Designing a minibinder against ApaG

The target is the Co2+/Mg2+ efflux protein ApaG from Deinococcales.

Target sequence: MPEDFEITVHTQYLPERSSENHFVFVYFIRIENRGQETAQLLERHWLINDGEGRSMEVHGAGVVGEQPRFAPGGVFEYNSSVAVNSTPGVMRGTYTFALEGGERFEVLIPPFALRLPENLRELN

Starting binder sequence: EPVFTIEAENREEAIRKLRRLIKENRGKRLRVAVYQRDPETGESKPLGEIVFDADGDFPFIFV

In silico complex, binder last:
């Protein structure tokens, strides 16, 4: 069930992969099944907004080429990258899971910022 | 909303194809289905669908 899944996200800005109007971040995600039912991650859906209000949507099967199956207590960790043309941005989304019996449900991913670290921002 | 399909063996090829679509379609909102081709078997599998504005560099890469 959705409330049984813990999703934790951390981000890191990658200055060596970035340039003017092209800001690259890596995000690290940990997914844990704290429930008593086995479920398989089937799909991801992302909505990304940049600092100018432009939006991007991503839909796809699995994560990082996998559709991990989560037994009770199971954990899956992965990282991936995103680029925006303006900061700060925000990412939000859902994962779609299926129980062994075929019932599907969505788990919300906590919204997280795509923000330059403080030492790279100028004060006004 | 223009719809495209691209196929690539790897991330770099996918990015190049997406950047070409962006250059060719400036000012439009694109819907692009992305497939990964296995170089050993020749089989393709869907990686996902991306919807975005063709206004800058490609903003998101998925694996």
């Amino acid at each position: 069930m959705p409330e049984d899944f813990e999703i934790t996200v951390h981000t890191q800005y990658l200055p060596e992969r970035s340039s003017e109007n092209h800001f690259v971040f890596v995000y690290f995600i940990r997914i844990e099944n704290r429930g008593q039912e086995t479920a398989q991650l089937l799909e991801r859906h992302w909505l990304i907004n940049d600092g100018e209000g432009r939006s991007m949507e991503v839909h796809g099967a699995g994560v990082v080429g996998e559709q991990p199956r989560f037994a009770p207590g199971g954990v899956f960790e992965y990282n991936s990258s995103v680029a925006v043309n303006s900061t700060p941005g925000v990412m939000r989304g859902t994962y779609t899971f299926a129980l062994e019996g075929g019932e599907r449900f969505e788990v919300l991913i906590p919204p997280f910022a795509l923000r330059l670290p403080e030492n790279l921002r100028e004060l006004n | 909303e223009p719809v495209f399909t691209i196929e690539a063996e790897n991330r770099e090829e996918a990015i190049r194809k997406l950047r070409r679509l962006i250059k060719e379609n400036r000012g439009k909102r694109l819907r692009v289905a992305v497939y990964q081709r296995d170089p050993e078997t020749g089989e393709s599998k869907p990686l996902g669908e991306i919807v975005f504005d063709a206004d800058g560099d490609f903003p998101f890469i998925f694996v």

Every structure and binding effect described here is predicted by computation, not measured.

What does F58L do to the starting binder, the first parent?

Prediction: The substitution is predicted to be neutral, and the parent stays. Phenylalanine and leucine at this loop position both only graze target H22 and A83, so the aromatic ring seems to contribute little.

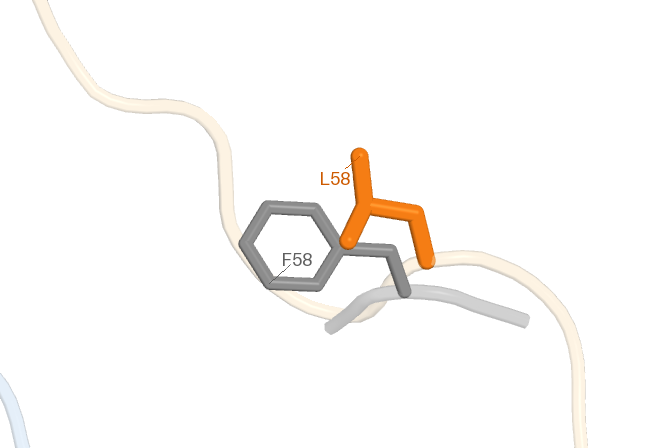
Binder substitution F58L, with the old side chain gray and the new one orange; target residues, blue in these close-ups, are too distant to appear here. In every panel, a dashed line is a polar contact in that particular model; only those that persist from model to model count as bonds in the text.

How does the binder respond to D53Y+P59L+I61T?

Prediction: Predicted binding is greatly reduced. In the parent, loop residue P59 rests against target M56 and forms a backbone hydrogen bond with target A83, while D53 skims target S55 and I61 makes no consistent contact. The variant cannot be placed reliably on the target. Losing proline's rigidity may unsettle the loop, but no substitution can be singled out.

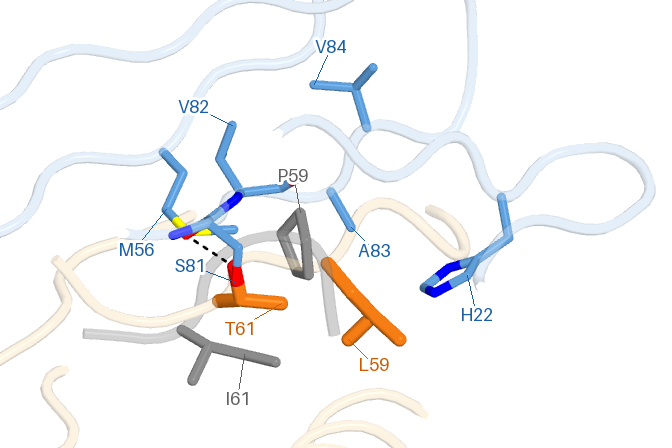
Binder P59L+I61T near target H22, M56 and S81 to V84.

What follows from G48L+I50V+F60S?

Prediction: This combination is predicted to improve binding and becomes the parent. In the binder's third strand, L48 remains peripheral, and V50 keeps isoleucine's packing against target M56 and V58. In the loop, S60 gives up phenylalanine's contacts with target Y27, V58 and V82, only brushing M56 and A83. Binder L47 also loses its backbone hydrogen bond to target R44.

These losses do not explain the gain. However, in the new parent the binder's terminal V63 bonds to target R44 through its backbone and nestles against W46, V58 and V82. Removing the ring may have made room for it, though the three substitutions are not tested separately.

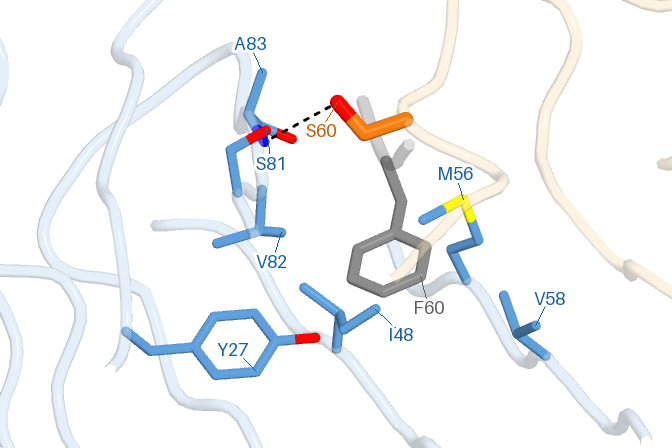
Binder F60S among target Y27, I48, M56, V58 and S81 to A83.

What is the effect of F62K in the binder's terminal loop?

Prediction: It is predicted to impair binding. Both residues make a backbone hydrogen bond to target S80, so the contacts do not account for the decline.

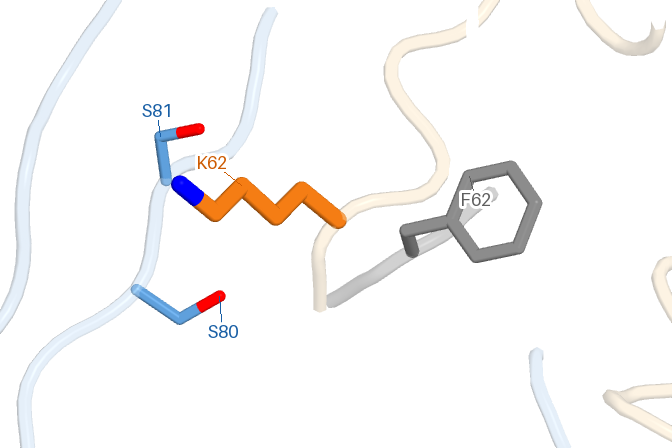
Binder F62K beside target S80 and S81.

How does V50F fare in the third strand?

Prediction: Predicted binding is reduced. Binder V50 lies against both target M56 and V58, whereas phenylalanine retains only V58, although binder V51 gains packing with target E57. A compact side chain probably fits this hydrophobic patch better than a large ring.

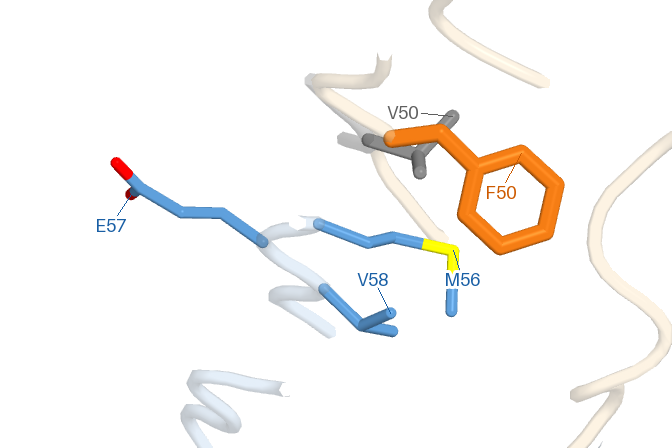
Binder V50F with target M56, E57 and V58.

What happens with S60R in the loop?

Prediction: The variant is predicted to be deleterious. Binder S60 makes only light contact with target M56 and A83, while arginine reaches target H22, packing against it and forming a hydrogen bond. The added contacts do not explain the result, but a long, charged side chain may suit this loop poorly.

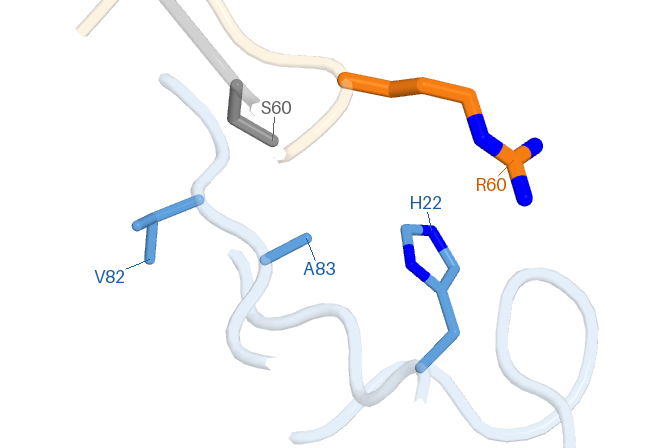
Binder S60R near target H22, V82 and A83.

What does V63I do at the binder's C-terminus?

Prediction: It is predicted to impair binding. Valine's backbone hydrogen bond to target R44 and its packing with W46, V58 and V82 give way to faint contacts with R44 and S80. Binder F62 gains contact with target S81. Isoleucine is just one carbon larger, which suggests that the hydrophobic site has little spare room.

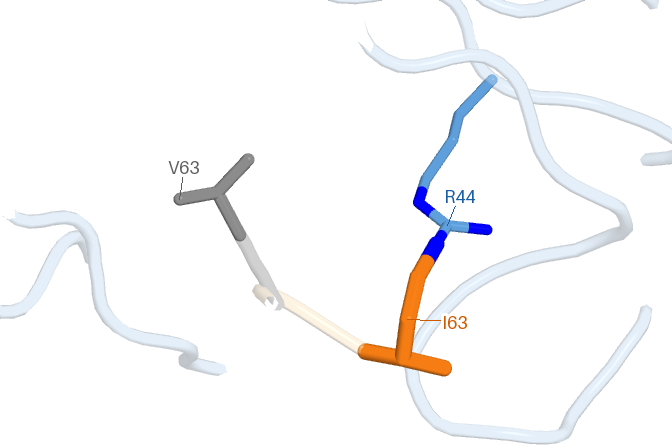
Binder V63I near target R44, with the old binder overlaid on the new pose.

What comes of L48I+D53L+S60R?

Prediction: Together they are predicted to be strongly deleterious. Binder I48 gains packing with target V58, L53 stays as marginal as aspartate was, and R60 only grazes target A83. Binder D55 forms a salt bridge with target R54, but binder R29 loses its hydrogen bond to the target S55 backbone, and V50 loses target M56. S60R, unfavorable alone, may share the blame with this loosening along the strand.

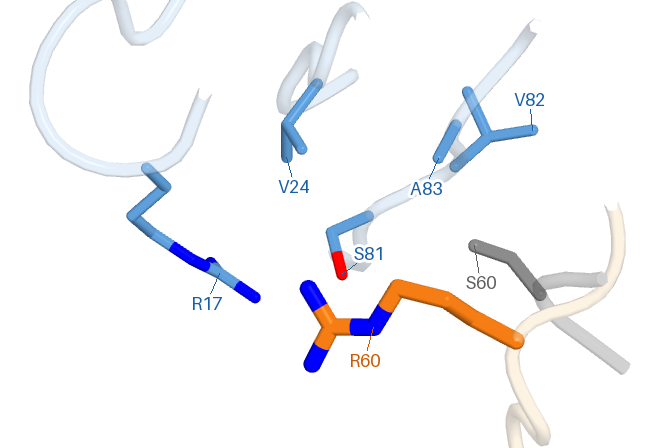
Binder S60R with target R17, V24 and S81 to A83.

How is binding affected by V51I+F58Q+V63S?

Prediction: Predicted binding is reduced. Binder I51 keeps the backbone hydrogen bond with target E57 and adds packing there, P59 gains contact with target M56, and neither residue at binder position 58 engages the target consistently. Binder S63 loses valine's hydrogen bond and hydrophobic contacts, merely brushing target S81. A small polar side chain is a poor filler for a hydrophobic site, making V63S a plausible but unproven cause.

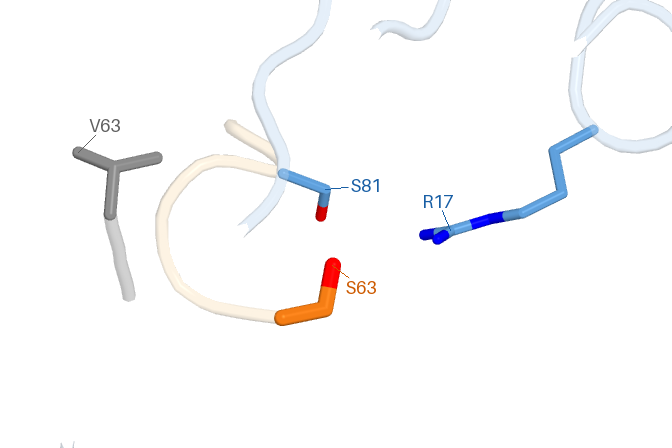
Binder V63S near target R17 and S81, with the old binder overlaid on the new pose.

What about V51T in the third strand?

Prediction: The substitution is predicted to be beneficial and is carried forward. Threonine resembles valine in shape and preserves the backbone hydrogen bond with target E57. Elsewhere, binder S60 settles against target A83. A hydroxyl may sit comfortably beside the target's glutamate, but no new side-chain bond appears to support that explanation.

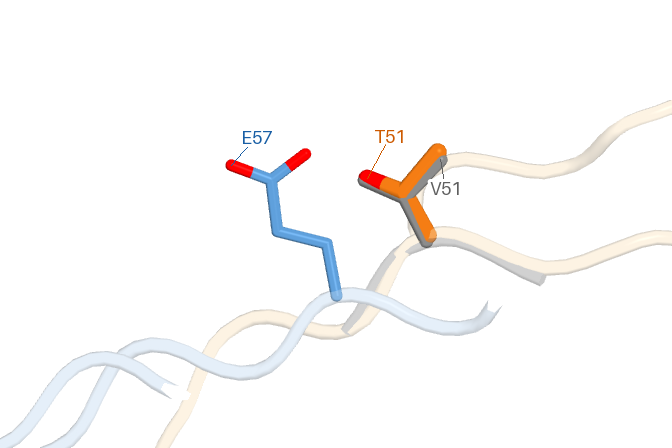
Binder V51T beside target E57.

What does I61L change in the loop?

Prediction: It is predicted to impair binding severely. Binder I61 lightly touches target M56 and V58, and leucine has no lasting contact. So small a loss hardly explains the effect; isoleucine's branching near the backbone may help shape the loop.

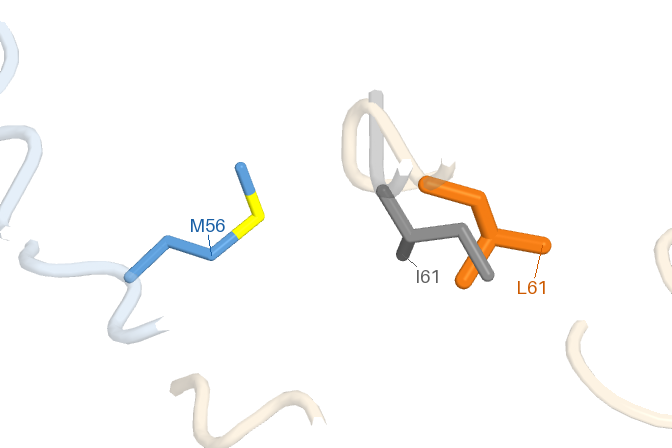
Binder I61L near target M56.

How does the third strand respond to L47M+E49M+V50I?

Prediction: Predicted binding is sharply reduced. Binder position 47 still skims target G60 and A61, and M49 keeps the backbone hydrogen bond with target H59. Binder I50 contacts target V58 but loses M56, which binder P59 now meets, and S60 loses a hydrogen bond to the target A83 backbone. Isoleucine at position 50 reached both M56 and V58 in the starting binder, so its fit seems to depend on its surroundings, and the responsible substitution is unclear.

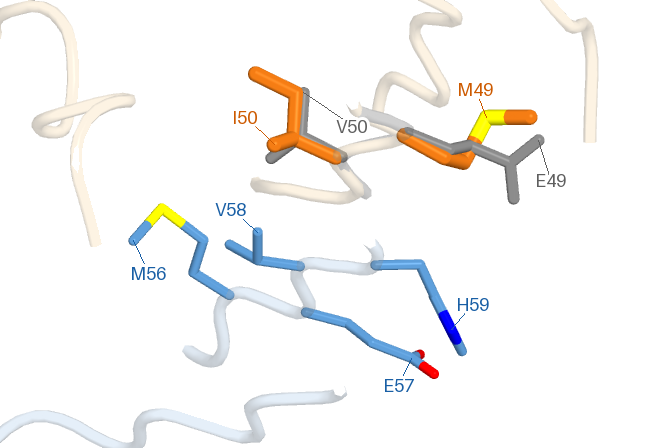
Binder E49M+V50I along target M56 to H59.

What is the result of F62H?

Prediction: This variant is predicted to be strongly deleterious. Binder F62 only brushes target S80 and S81 in the current parent, whereas histidine makes a backbone hydrogen bond to S80 and packs against S81. The contacts again offer no explanation. Since lysine also fared poorly, a hydrophobic side chain here may help organize the binder itself.

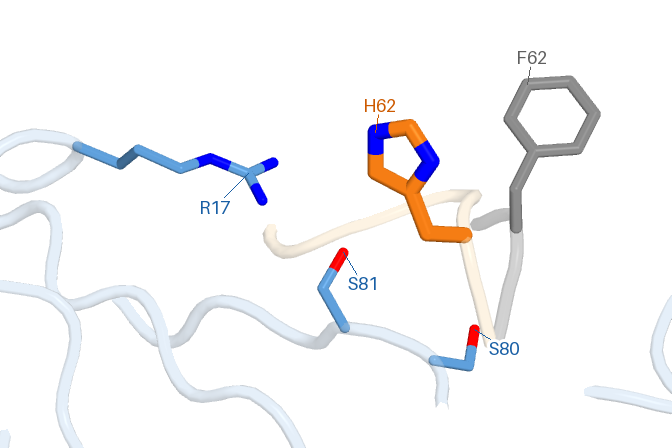
Binder F62H with target R17, S80 and S81.

How does F58V fare in the loop?

Prediction: Predicted binding is improved, and this variant becomes the parent. Neither side chain has a persistent contact with the target, but neighboring binder P59 gains packing against target M56. The benefit is probably indirect, perhaps through loop shape. Leucine was neutral here in an earlier parent, so removing the ring may not be enough.

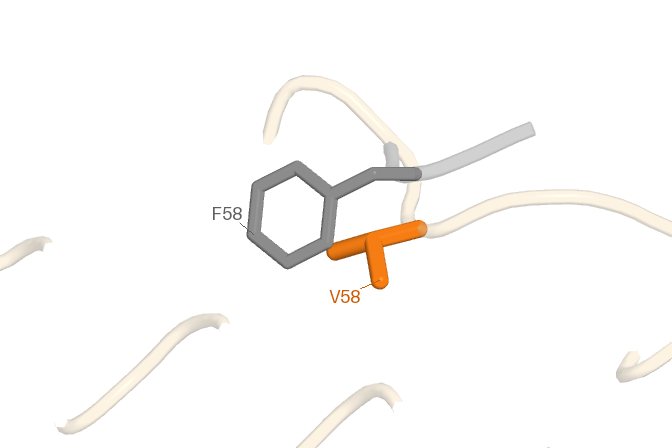
Binder F58V, with no target residue near enough to draw.

What does R29F do in the binder's second strand?

Prediction: It is predicted to impair binding. Arginine hydrogen-bonds to both the side chain and the backbone of target S55. Phenylalanine has no side-chain donor and scarcely reaches that serine, so the lost polar contacts are the likely cause.

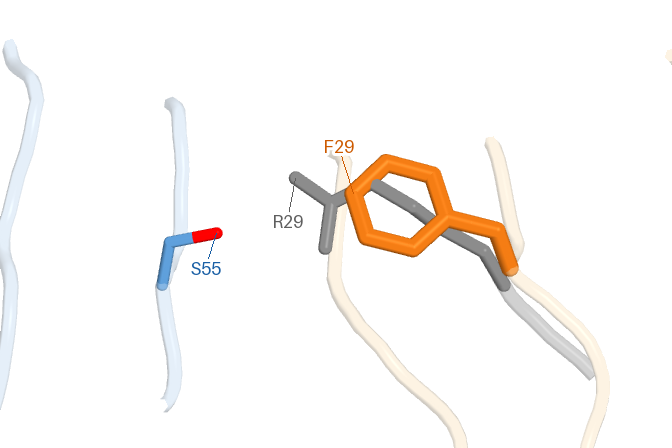
Binder R29F beside target S55.

What happens with the reversal T51V?

Prediction: Predicted binding is essentially unchanged, and the parent keeps threonine. The backbone hydrogen bond with target E57 persists, and binder S60 gains contact with target V82. Threonine's earlier advantage therefore looks modest or dependent on context, with either residue able to support the strand pairing.

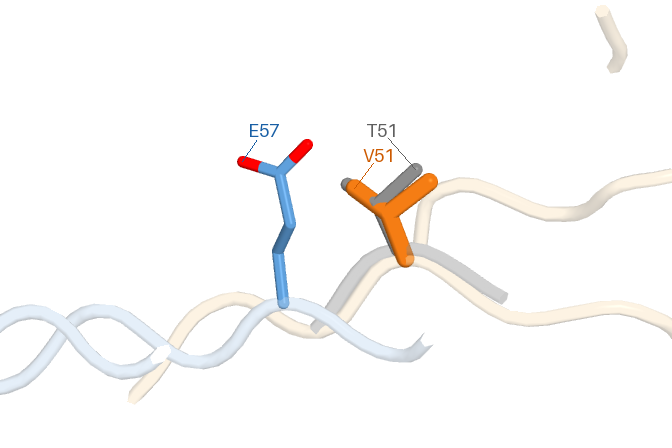
Binder T51V next to target E57.

What is the effect of L47A in the third strand?

Prediction: The substitution is predicted to be neutral and is not retained. Leucine and alanine alike make only glancing contact with target G60 and A61, suggesting that the larger side chain adds little at this edge of the interface.

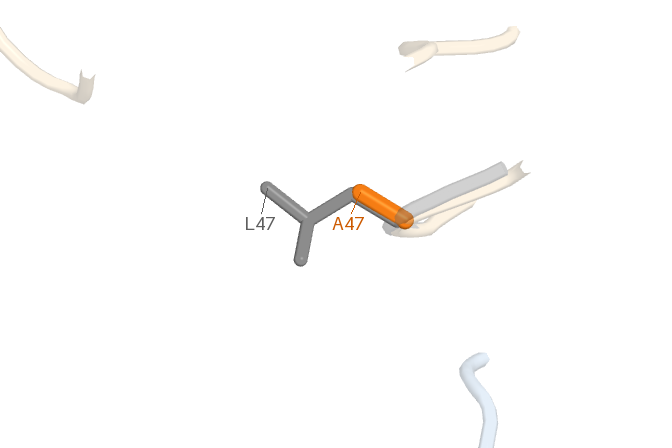
Binder L47A, with no target residue close enough to show.

How does the binder fare with L48K+E49I+F52Y?

Prediction: The combination is predicted to impair binding greatly. Where leucine was peripheral, binder K48 packs against target V58 but brings a positive charge close to target R44. Binder I49 preserves the backbone bond with target H59, and Y52 keeps phenylalanine's contact with target M56. Binder V63 gains contact with target Y27, while S60 loses its hydrogen bond to the A83 backbone. Charge repulsion is a reasonable suspect, although its effect is not isolated.

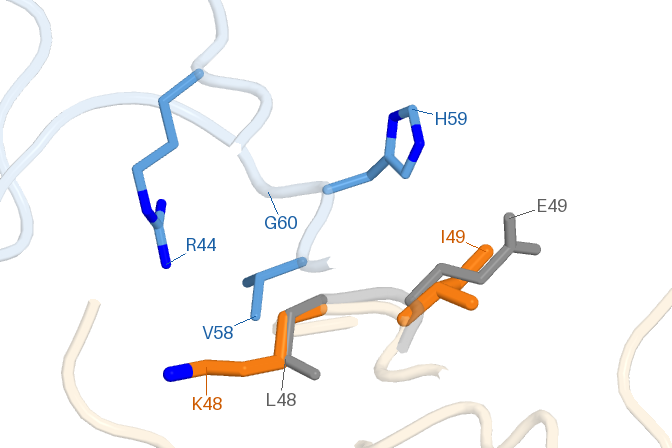
Binder L48K+E49I with target R44, V58, H59 and G60.

The best design overall carries G48L+I50V+V51T+F58V+F60S. Its predicted binding is greatly improved over the start, and its interface is modelled with confidence.

Final binder sequence: EPVFTIEAENREEAIRKLRRLIKENRGKRLRVAVYQRDPETGESKPLLEVTFDADGDVPSIFV

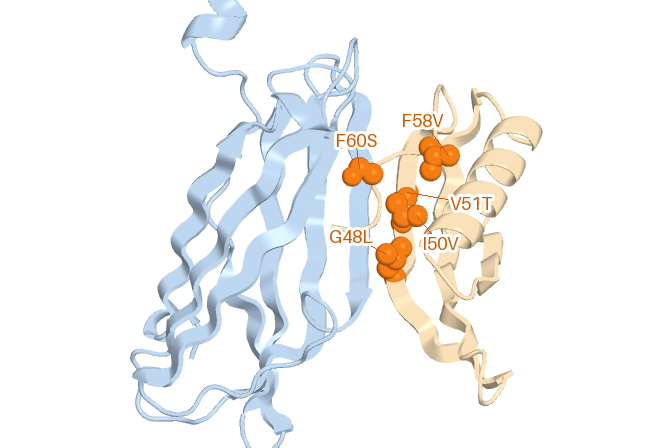
The final complex, with the target pale blue, the binder pale orange and side chains that differ from the start shown as orange spheres.

The predictions favor a binder that pairs a strand with the target, using backbone hydrogen bonds from binder positions 49 and 51 to target H59 and E57. Threonine or valine serves at 51. Alongside, a compact V50 covers target M56 and V58, F52 and P59 add packing against M56, and R29 supplies hydrogen bonds to target S55.

In the terminal loop, they favor a small S60 bonded to the target A83 backbone, and valine at 63, which fits against target W46, I48, V58 and V82 while its backbone bonds to R44. Binder V58, I61 and F62 are preferred despite little direct contact, possibly because they shape the loop.

The predictions argue against an aromatic ring at binder positions 29 or 50, arginine at 60, leucine at 61, lysine or histidine at 62, and extra bulk at 63. With less certainty, since these changes came in combinations, they also discourage replacing P59, putting serine at 63 or placing a positive charge beside target R44.